Side-chain requirements of a minibinder for a Mesorhizobium DUF3828 protein

The site on this DUF3828 domain-containing protein from Mesorhizobium posed a problem of mixed chemistry. Much of it consisted of loops, where nonpolar side chains lay among serines, charged groups and exposed backbone. A binder had to cover the nonpolar surface without stranding polar groups that would otherwise bond to water. All structures and binding outcomes described here were predicted by computation, and none came from an assay.

The target sequence was: MLKTRLSVAAVLFAVACPAWAEPDVGDVSNRFCELQTADDMAGLRELMTADLRAIVEDAEERNAAVADASGHDSAPLAAGIPYRGVVDRPASCLASKVSPAANVTIVDIAYYSEKGERWTDRLVLKPETGEMRVDDILFASFPTDTYQAGLRRVLADTFDQ

The starting minibinder, of 63 residues, was: MREKYFEHDGRLYLLRLYYNPKTNSVRVRVYADHNNLKYFLFVFIMDADDDPEKAVEKRLERR

Computed backbone of the complex, before any changes:
């Protein structure tokens, strides 16, 4: 039947489309690591989906309002927004295992300290306007890497409970 | 900001304490300190007159 050939059409696209660029998981993941190693948080925000960026910017605005009202270092994010599961600045950062899930792509981000200690966060990627964008950062947690915390969860909990 | 280390169930934790004099409260950021790395665990606010180590212990025991 003609309907069974739709899968052939999909195969045809895969074969016949050298000019098509898929959203590049590798490029965004490598850029994420460059920015993390450089401690460039403004750059990290430029990699984010519009939704995540709005959440981060709102959290910064709310934190500034608390700082103004309370007179300072008592603001909830006075120590900065946590963009990694380990607060220490990594000596290196490597994107590794790529795992498709539901409607996102998960990338393991391996960080190494100067002494070679390793921890792994997970980068949640989502296509937006033809580019892969960062939609969340899931944090390694000790004693198990259960990924129960992350950037979205921390920001929601900090101001809303 | 003050830093305070304590041990609970054989594990070392780092607390970073941020006092708010207008509300007499403390924001507590809690890390697990393991292999020279500080793993973020959670953050909460408490009354400055209460004991932060006990508040952290209770939250850790609910895990």
């Amino acid at each position: 039947m003609l309907k069974t050939r739709l899968s052939v059409a999909a195969v045809l696209f895969a074969v016949a489309c050298p000019a098509w660029a898929e959203p590049d998981v590798g490029d965004v993941s490598n850029r994420f690591c460059e920015l993390q190693t450089a401690d460039d948080m403004a750059g990290l925000r430029e990699l984010m989906t519009a939704d995540l960026r709005a959440i981060v910017e709102d959290a910064e605005e709310r934190n500034a309002a608390v700082a103004d009202a309370s007179g300072h270092d008592s603001a909830p994010l006075a120590a900065g927004i946590p963009y990694r599961g380990v607060v220490d600045r990594p000596a290196s950062c490597l994107a590794s295992k790529v795992s498709p899930a539901a409607n996102v792509t998960i990338v393991d981000i391996a960080y190494y300290s100067e002494k070679g200690e390793r921890w792994t966060d997970r980068l949640v990627l989502k296509p937006e306007t033809g580019e892969m964008r960062v939609d969340d950062i899931l944090f390694a947690s000790f004693p198990t890497d259960t990924y129960q915390a992350g950037l979205r969860r921390v920001l929601a909990d900090t101001f809303d409970q | 900001m003050r830093e305070k280390y304590f041990e609970h169930d054989g594990r070392l934790y780092l607390l970073r304490l941020y006092y708010n004099p207008k509300t007499n409260s403390v924001r507590v950021r809690v890390y697990a300190d393991h292999n020279n790395l500080k793993y973020f665990l959670f953050v909460f606010i408490m009354d400055a007159d209460d004991d932060p180590e006990k508040a952290v212990e209770k939250r850790l025991e609910r895990r």

In the starting model, the binder's fourth strand formed backbone hydrogen bonds with target Gly85 and Val87, while its second and third strands supplied further contacts. A script chose the replacements, and each mutant was compared with its parent, the best design up to that point.

The first mutant combined Asn36Trp and Tyr39Asp. Binder Asn36, in a loop, had only grazed target Asp88 and Glu117, whereas Tyr39, on the fourth strand, had rested against target Val86, Ala140, Ser141 and Phe142. Predicted recognition of the target was poorer, and the mutant could not be placed with confidence. A carboxylate may have been costly on that largely nonpolar patch, but its effect could not be separated from that of the tryptophan.

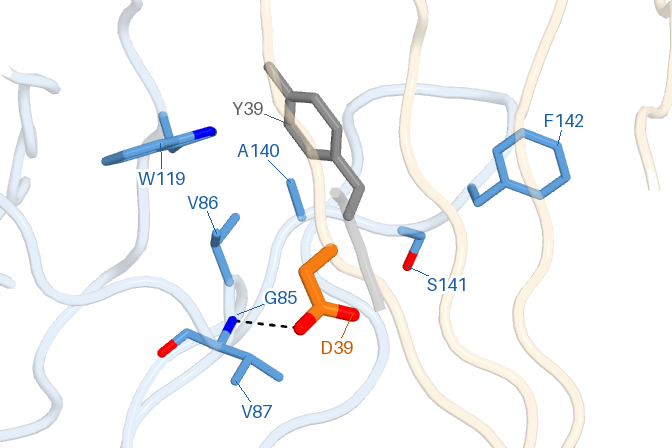
Tyr39Asp near target Val86, Ala140, Ser141 and Phe142, with the old side chain gray, the new one orange and target residues blue. The close-ups each come from a single predicted structure, whose polar contacts are dashed; the text follows the consensus of the predictions, so the two can differ.

Leu37Trp enlarged a fourth-strand residue that had lain against target Val86, Glu117 and Trp119. Modelled binding was essentially unaffected. No reliable pose emerged, however, so it remained doubtful that the indole had been accommodated, and the leucine was kept.

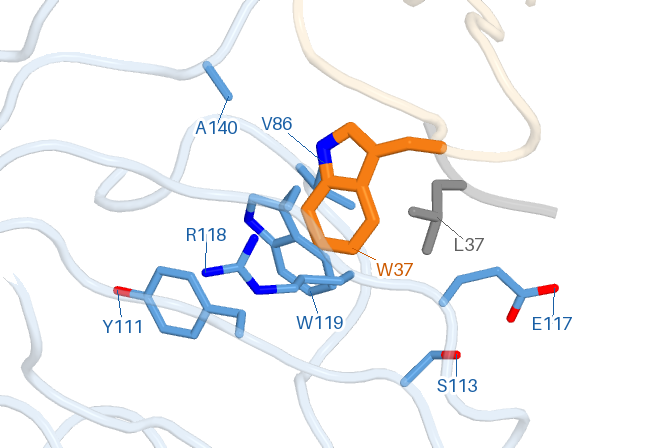
Leu37Trp, laid onto the parent's pose, near target Val86, Glu117 and Trp119.

Tyr19Val altered a second-strand residue whose backbone had hydrogen-bonded to target Ser74. The predicted comparison with the parent was a tie. The valine made no lasting contact, suggesting that neither the ring nor that bond contributed much, and the parent was retained.

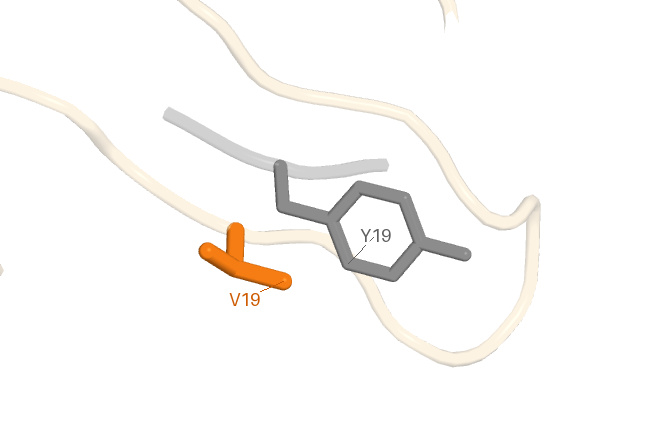
Tyr19Val, with no target residue close enough to be drawn.

Arg11His, also on the second strand, replaced a side chain that had leaned on target Pro143. It appeared beneficial to predicted binding and was carried forward. The histidine lay against target Phe142 instead, where a compact, mostly uncharged ring plausibly made a better partner than a long, flexible cation.

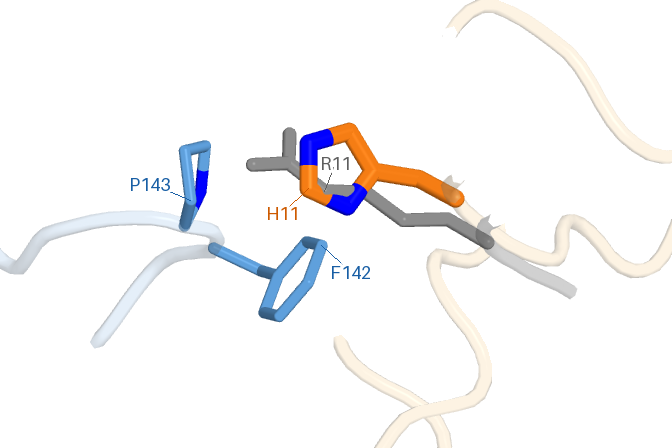
Arg11His beside target Phe142 and Pro143.

Tyr13Phe and Ala32Ile were introduced together. Binder Tyr13, on the second strand, had lacked a persistent contact, and Ala32, on the third, had touched target Phe142. Following these replacements, computed binding was greatly enhanced, and the mutant became the parent. The binder shifted, bringing Phe13, Ile32 and His11 against target Tyr147, while Ile32 still met Phe142. Binder His11 also reached target Pro143 and Thr23 bonded to target Ser74, although contacts with target Gly80, Val87 and Glu117 were lost. Removing a hydroxyl and enlarging an aliphatic side chain probably built a better nonpolar cluster around the target's rings, but neither replacement could be credited alone.

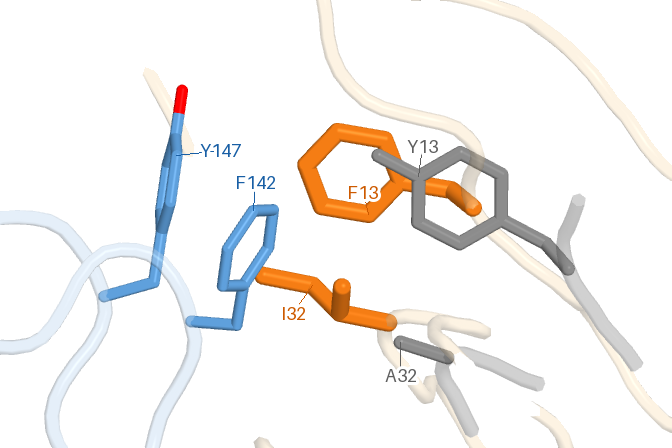
Tyr13Phe and Ala32Ile with target Phe142 and Tyr147.

Val43Ile added a methylene to a fourth-strand residue that had sat on target Pro76. Recognition of the target was predicted to be far poorer, and the valine stayed. The isoleucine still met Pro76, but binder His11 lost target Tyr147, while other contacts formed with target Ala75, Val86 and Val87. The extra bulk may have altered how the whole sheet was seated.

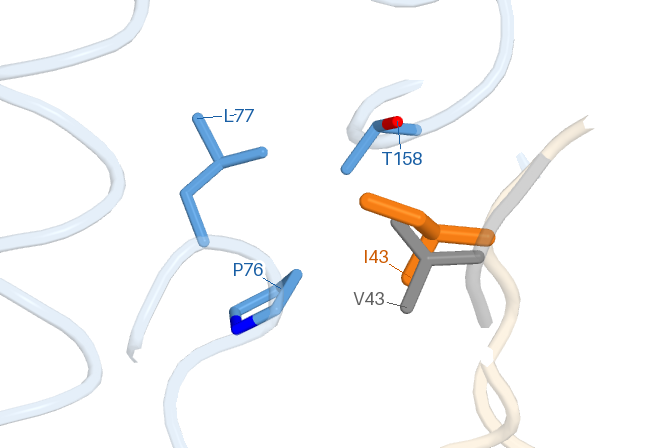
Val43Ile among target Pro76, Leu77 and Thr158.

Phe42Ala truncated a fourth-strand residue that had made no regular contact with the target. Modelled binding suffered severely, and the replacement was discarded. The alanine was likewise out of contact, and small gains by binder His11 and Tyr39 did not explain the result. The phenylalanine may have supported the binder's own fold.

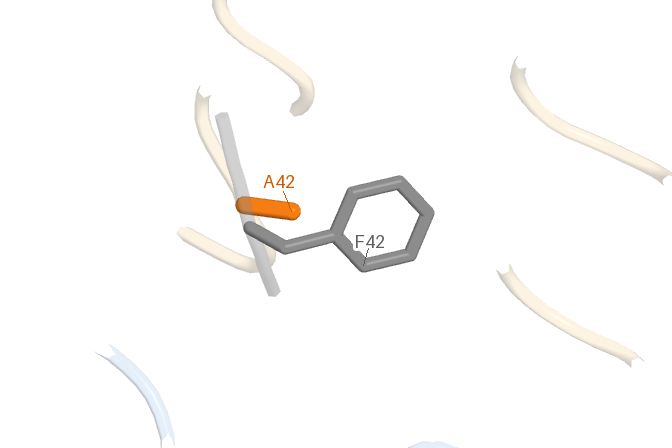
Phe42Ala, with no target residue near enough to appear.

Leu37Arg put a charge on the binder residue that had contacted target Val86, Glu117 and Trp119. The predicted advantage lay heavily with the parent, and no dependable pose was found. Although Glu117 offered a possible ionic partner, the valine and tryptophan probably favored a nonpolar neighbor, consistent with the milder outcome of Leu37Trp.

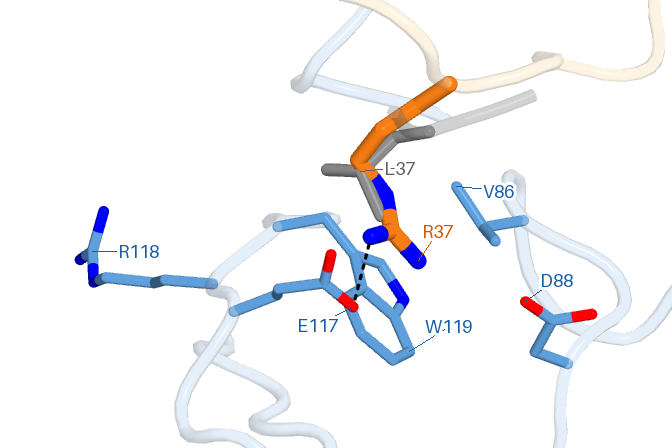
Leu37Arg near target Val86, Asp88, Glu117 and Trp119.

Arg27Asn shortened a third-strand side chain that had bonded to the backbone of target Asp73 and lain along Pro76 and Ala78. It appeared strongly detrimental to computed binding and was not kept. The asparagine still touched Pro76 and bonded to the target backbone at Ala75 and Pro76, but no longer reached Asp73 or Ala78. Despite gains at target Gly80 and Val87, the binder lost its Thr23 bond to target Ser74, its Val43 contact with Pro76 and its Arg63 salt bridge to target Asp157. Arginine's reach, with a donor group at the tip, probably suited this loop better.

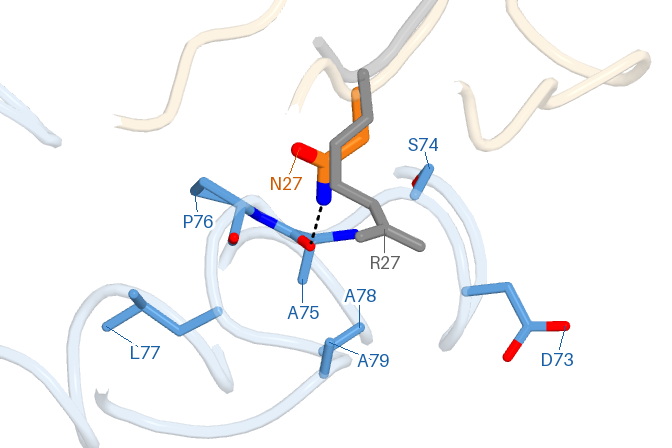
Arg27Asn beside the target segment from Asp73 to Ala79.

Arg29Gln removed a third-strand charge that had only skimmed target Ala79 and Val87. Following this replacement, predicted binding was essentially unaltered, and the parent stood. The glutamine remained marginal at Ala79, and binder Tyr39 gained target Val86 and Phe142. The Thr23 bond and Arg63 salt bridge disappeared here too, which suggested that their loss alone had not caused the decline with Arg27Asn.

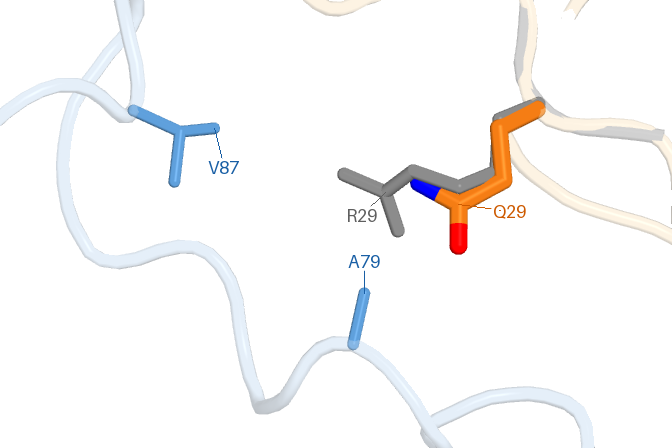
Arg29Gln near target Ala79 and Val87.

Val43Pro returned to the binder residue resting on target Pro76. Predicted recognition was much poorer, with no trustworthy pose, and the mutant was dropped. Proline lacks a backbone amide hydrogen and constrains the chain, so it may have distorted the fourth strand.

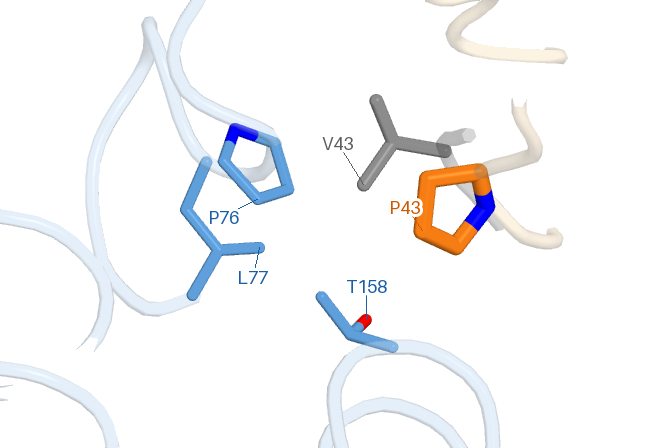
Val43Pro with target Pro76, Leu77 and Thr158.

Asn20Ser changed a second-strand residue that had hydrogen-bonded to target Ser74 and the backbone of Ser70. Modelled binding improved, and this mutant became the parent. The serine kept only the Ser74 bond, while binder Lys22 came to rest on target Ser70. The smaller side chain may have let the adjoining binder loop settle against the target helix.

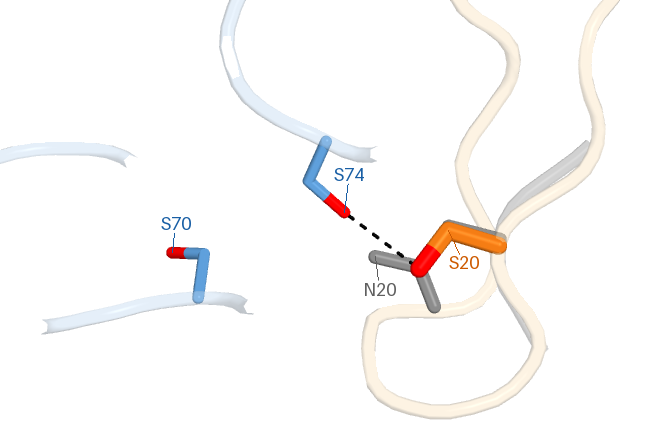
Asn20Ser facing target Ser70 and Ser74.

Tyr39His exchanged a fourth-strand ring that, in this parent, had touched only target Ala140. The predicted contest with the parent was even, and the tyrosine was retained. The histidine met target Val86, Ser141 and Phe142, while binder Phe40 lost target Val87. Either ring seemed able to cover this patch.

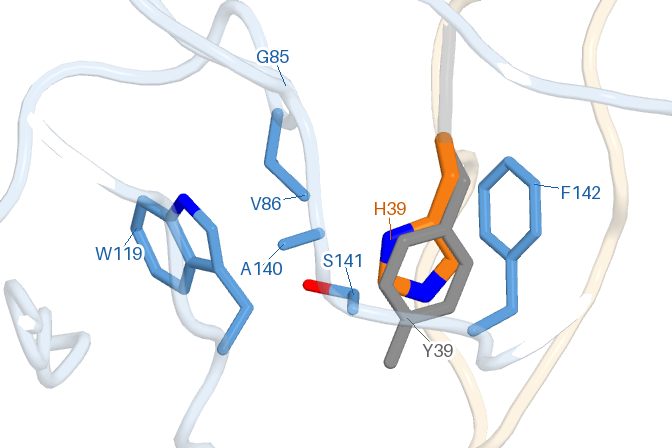
Tyr39His near target Val86, Ala140, Ser141 and Phe142.

Val43Ile was then tested in the Ser20 parent, where the valine still lay on target Pro76. It appeared highly detrimental to predicted binding and was rejected. The isoleucine kept Pro76 and some contacts formed elsewhere, but binder His11 again lost target Tyr147, Arg27 lost target Ala78, and Phe40 lost target Val87. The repetition strengthened the inference that space here was tight.

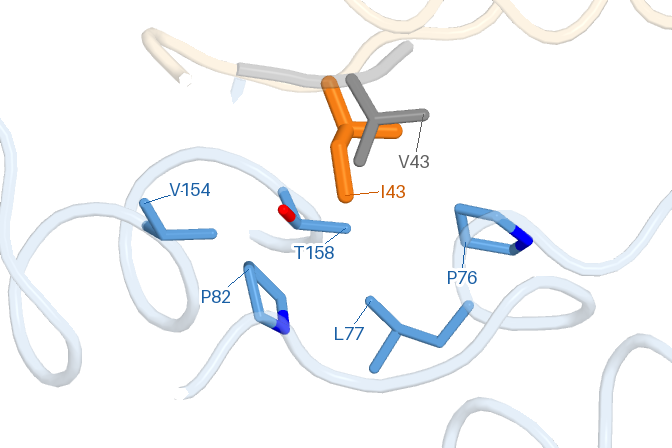
Val43Ile with target Pro76, Leu77, Pro82, Val154 and Thr158.

Arg27Tyr and Arg29Tyr were combined on the third strand. Binder Arg27 had bonded to the backbone of target Asp73 and Ala75 and lain along Pro76 and Ala78, and Arg29 had touched target Ala79. Following these replacements, computed binding was sharply reduced, and both arginines stayed. The binder moved, placing Tyr27 on target Val66 and Tyr29 on target Leu77, and its Ser20, Lys22 and Thr23 lost contacts with target Ser70 and Ser74. Loss of the Arg27 backbone bonds would fit the Arg27Asn result, although the two tyrosines were not tested separately.

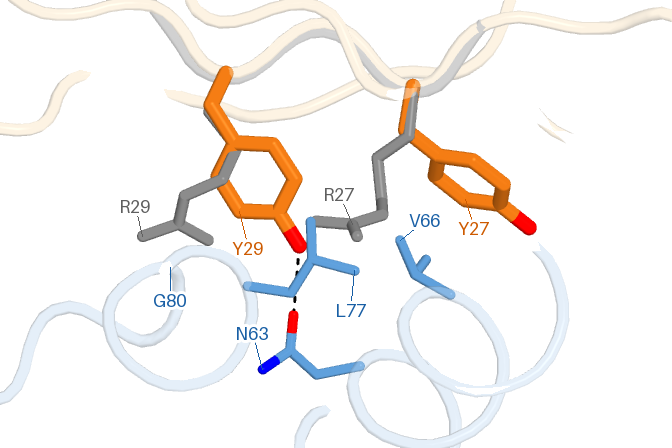
Arg27Tyr and Arg29Tyr, with the old binder laid onto the new pose, near target Asn63, Val66, Leu77 and Gly80.

Phe40Gln replaced a fourth-strand ring that had nestled among target Pro82, Val87 and Val154 while its backbone paired with target Gly85. Recognition was predicted to be far poorer, and the phenylalanine was kept. The glutamine preserved the pairing, still touched Pro82 and Val87, and added a bond to the backbone of target Arg84. It lost Val154, however, and binder Ser20 and Thr23 lost their bonds to target Ser74. The new hydrogen bond probably could not repay the loss of nonpolar burial.

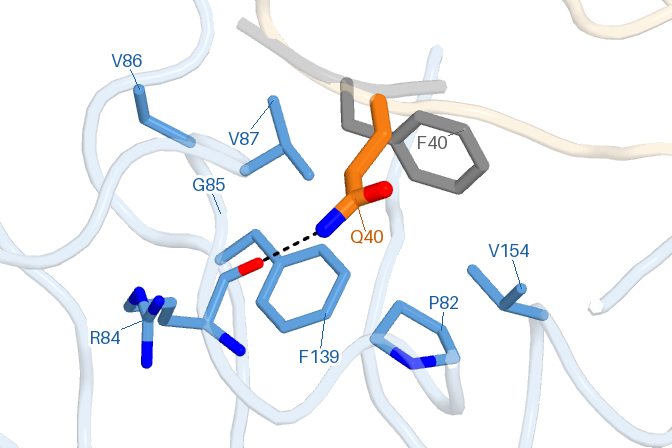
Phe40Gln among target Pro82, Arg84, Gly85, Val87 and Val154.

The best design carried Arg11His, Tyr13Phe, Asn20Ser and Ala32Ile. It was predicted to bind far better than the starting design, and its interface was modelled with confidence.

Its sequence was: MREKYFEHDGHLFLLRLYYSPKTNSVRVRVYIDHNNLKYFLFVFIMDADDDPEKAVEKRLERR

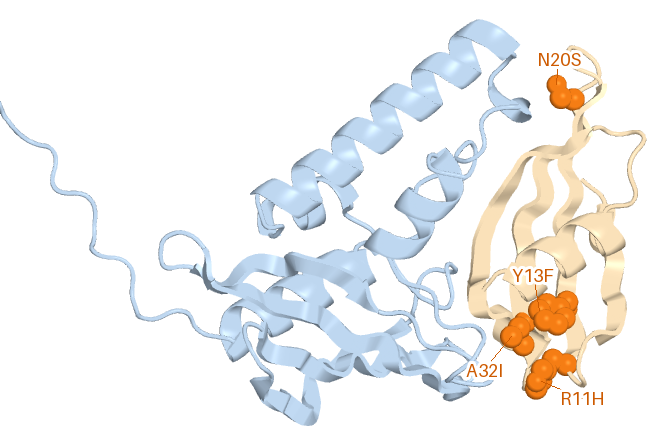
The final complex, with the target pale blue, the binder pale orange and the side chains that differ from the start as orange spheres.

Overall, the predictions favored ring and aliphatic side chains around target Phe142 and Tyr147, supplied by binder His11 and the jointly introduced Phe13 and Ile32. On the fourth strand, they favored Phe40 among target Pro82, Val87 and Val154, Leu37 against target Val86 and Trp119, and the compact Val43 on target Pro76. The polar contacts were best served by the long Arg27, reaching the target backbone at Asp73 and Ala75, and the small Ser20 at target Ser74. Binder positions 19, 29 and 39 tolerated valine, glutamine and histidine, respectively. The predictions argued against a positive charge at binder position 37, a polar amide at 40, isoleucine or proline at 43, shortening Arg27, and truncating Phe42, even though it made no steady contact with the target.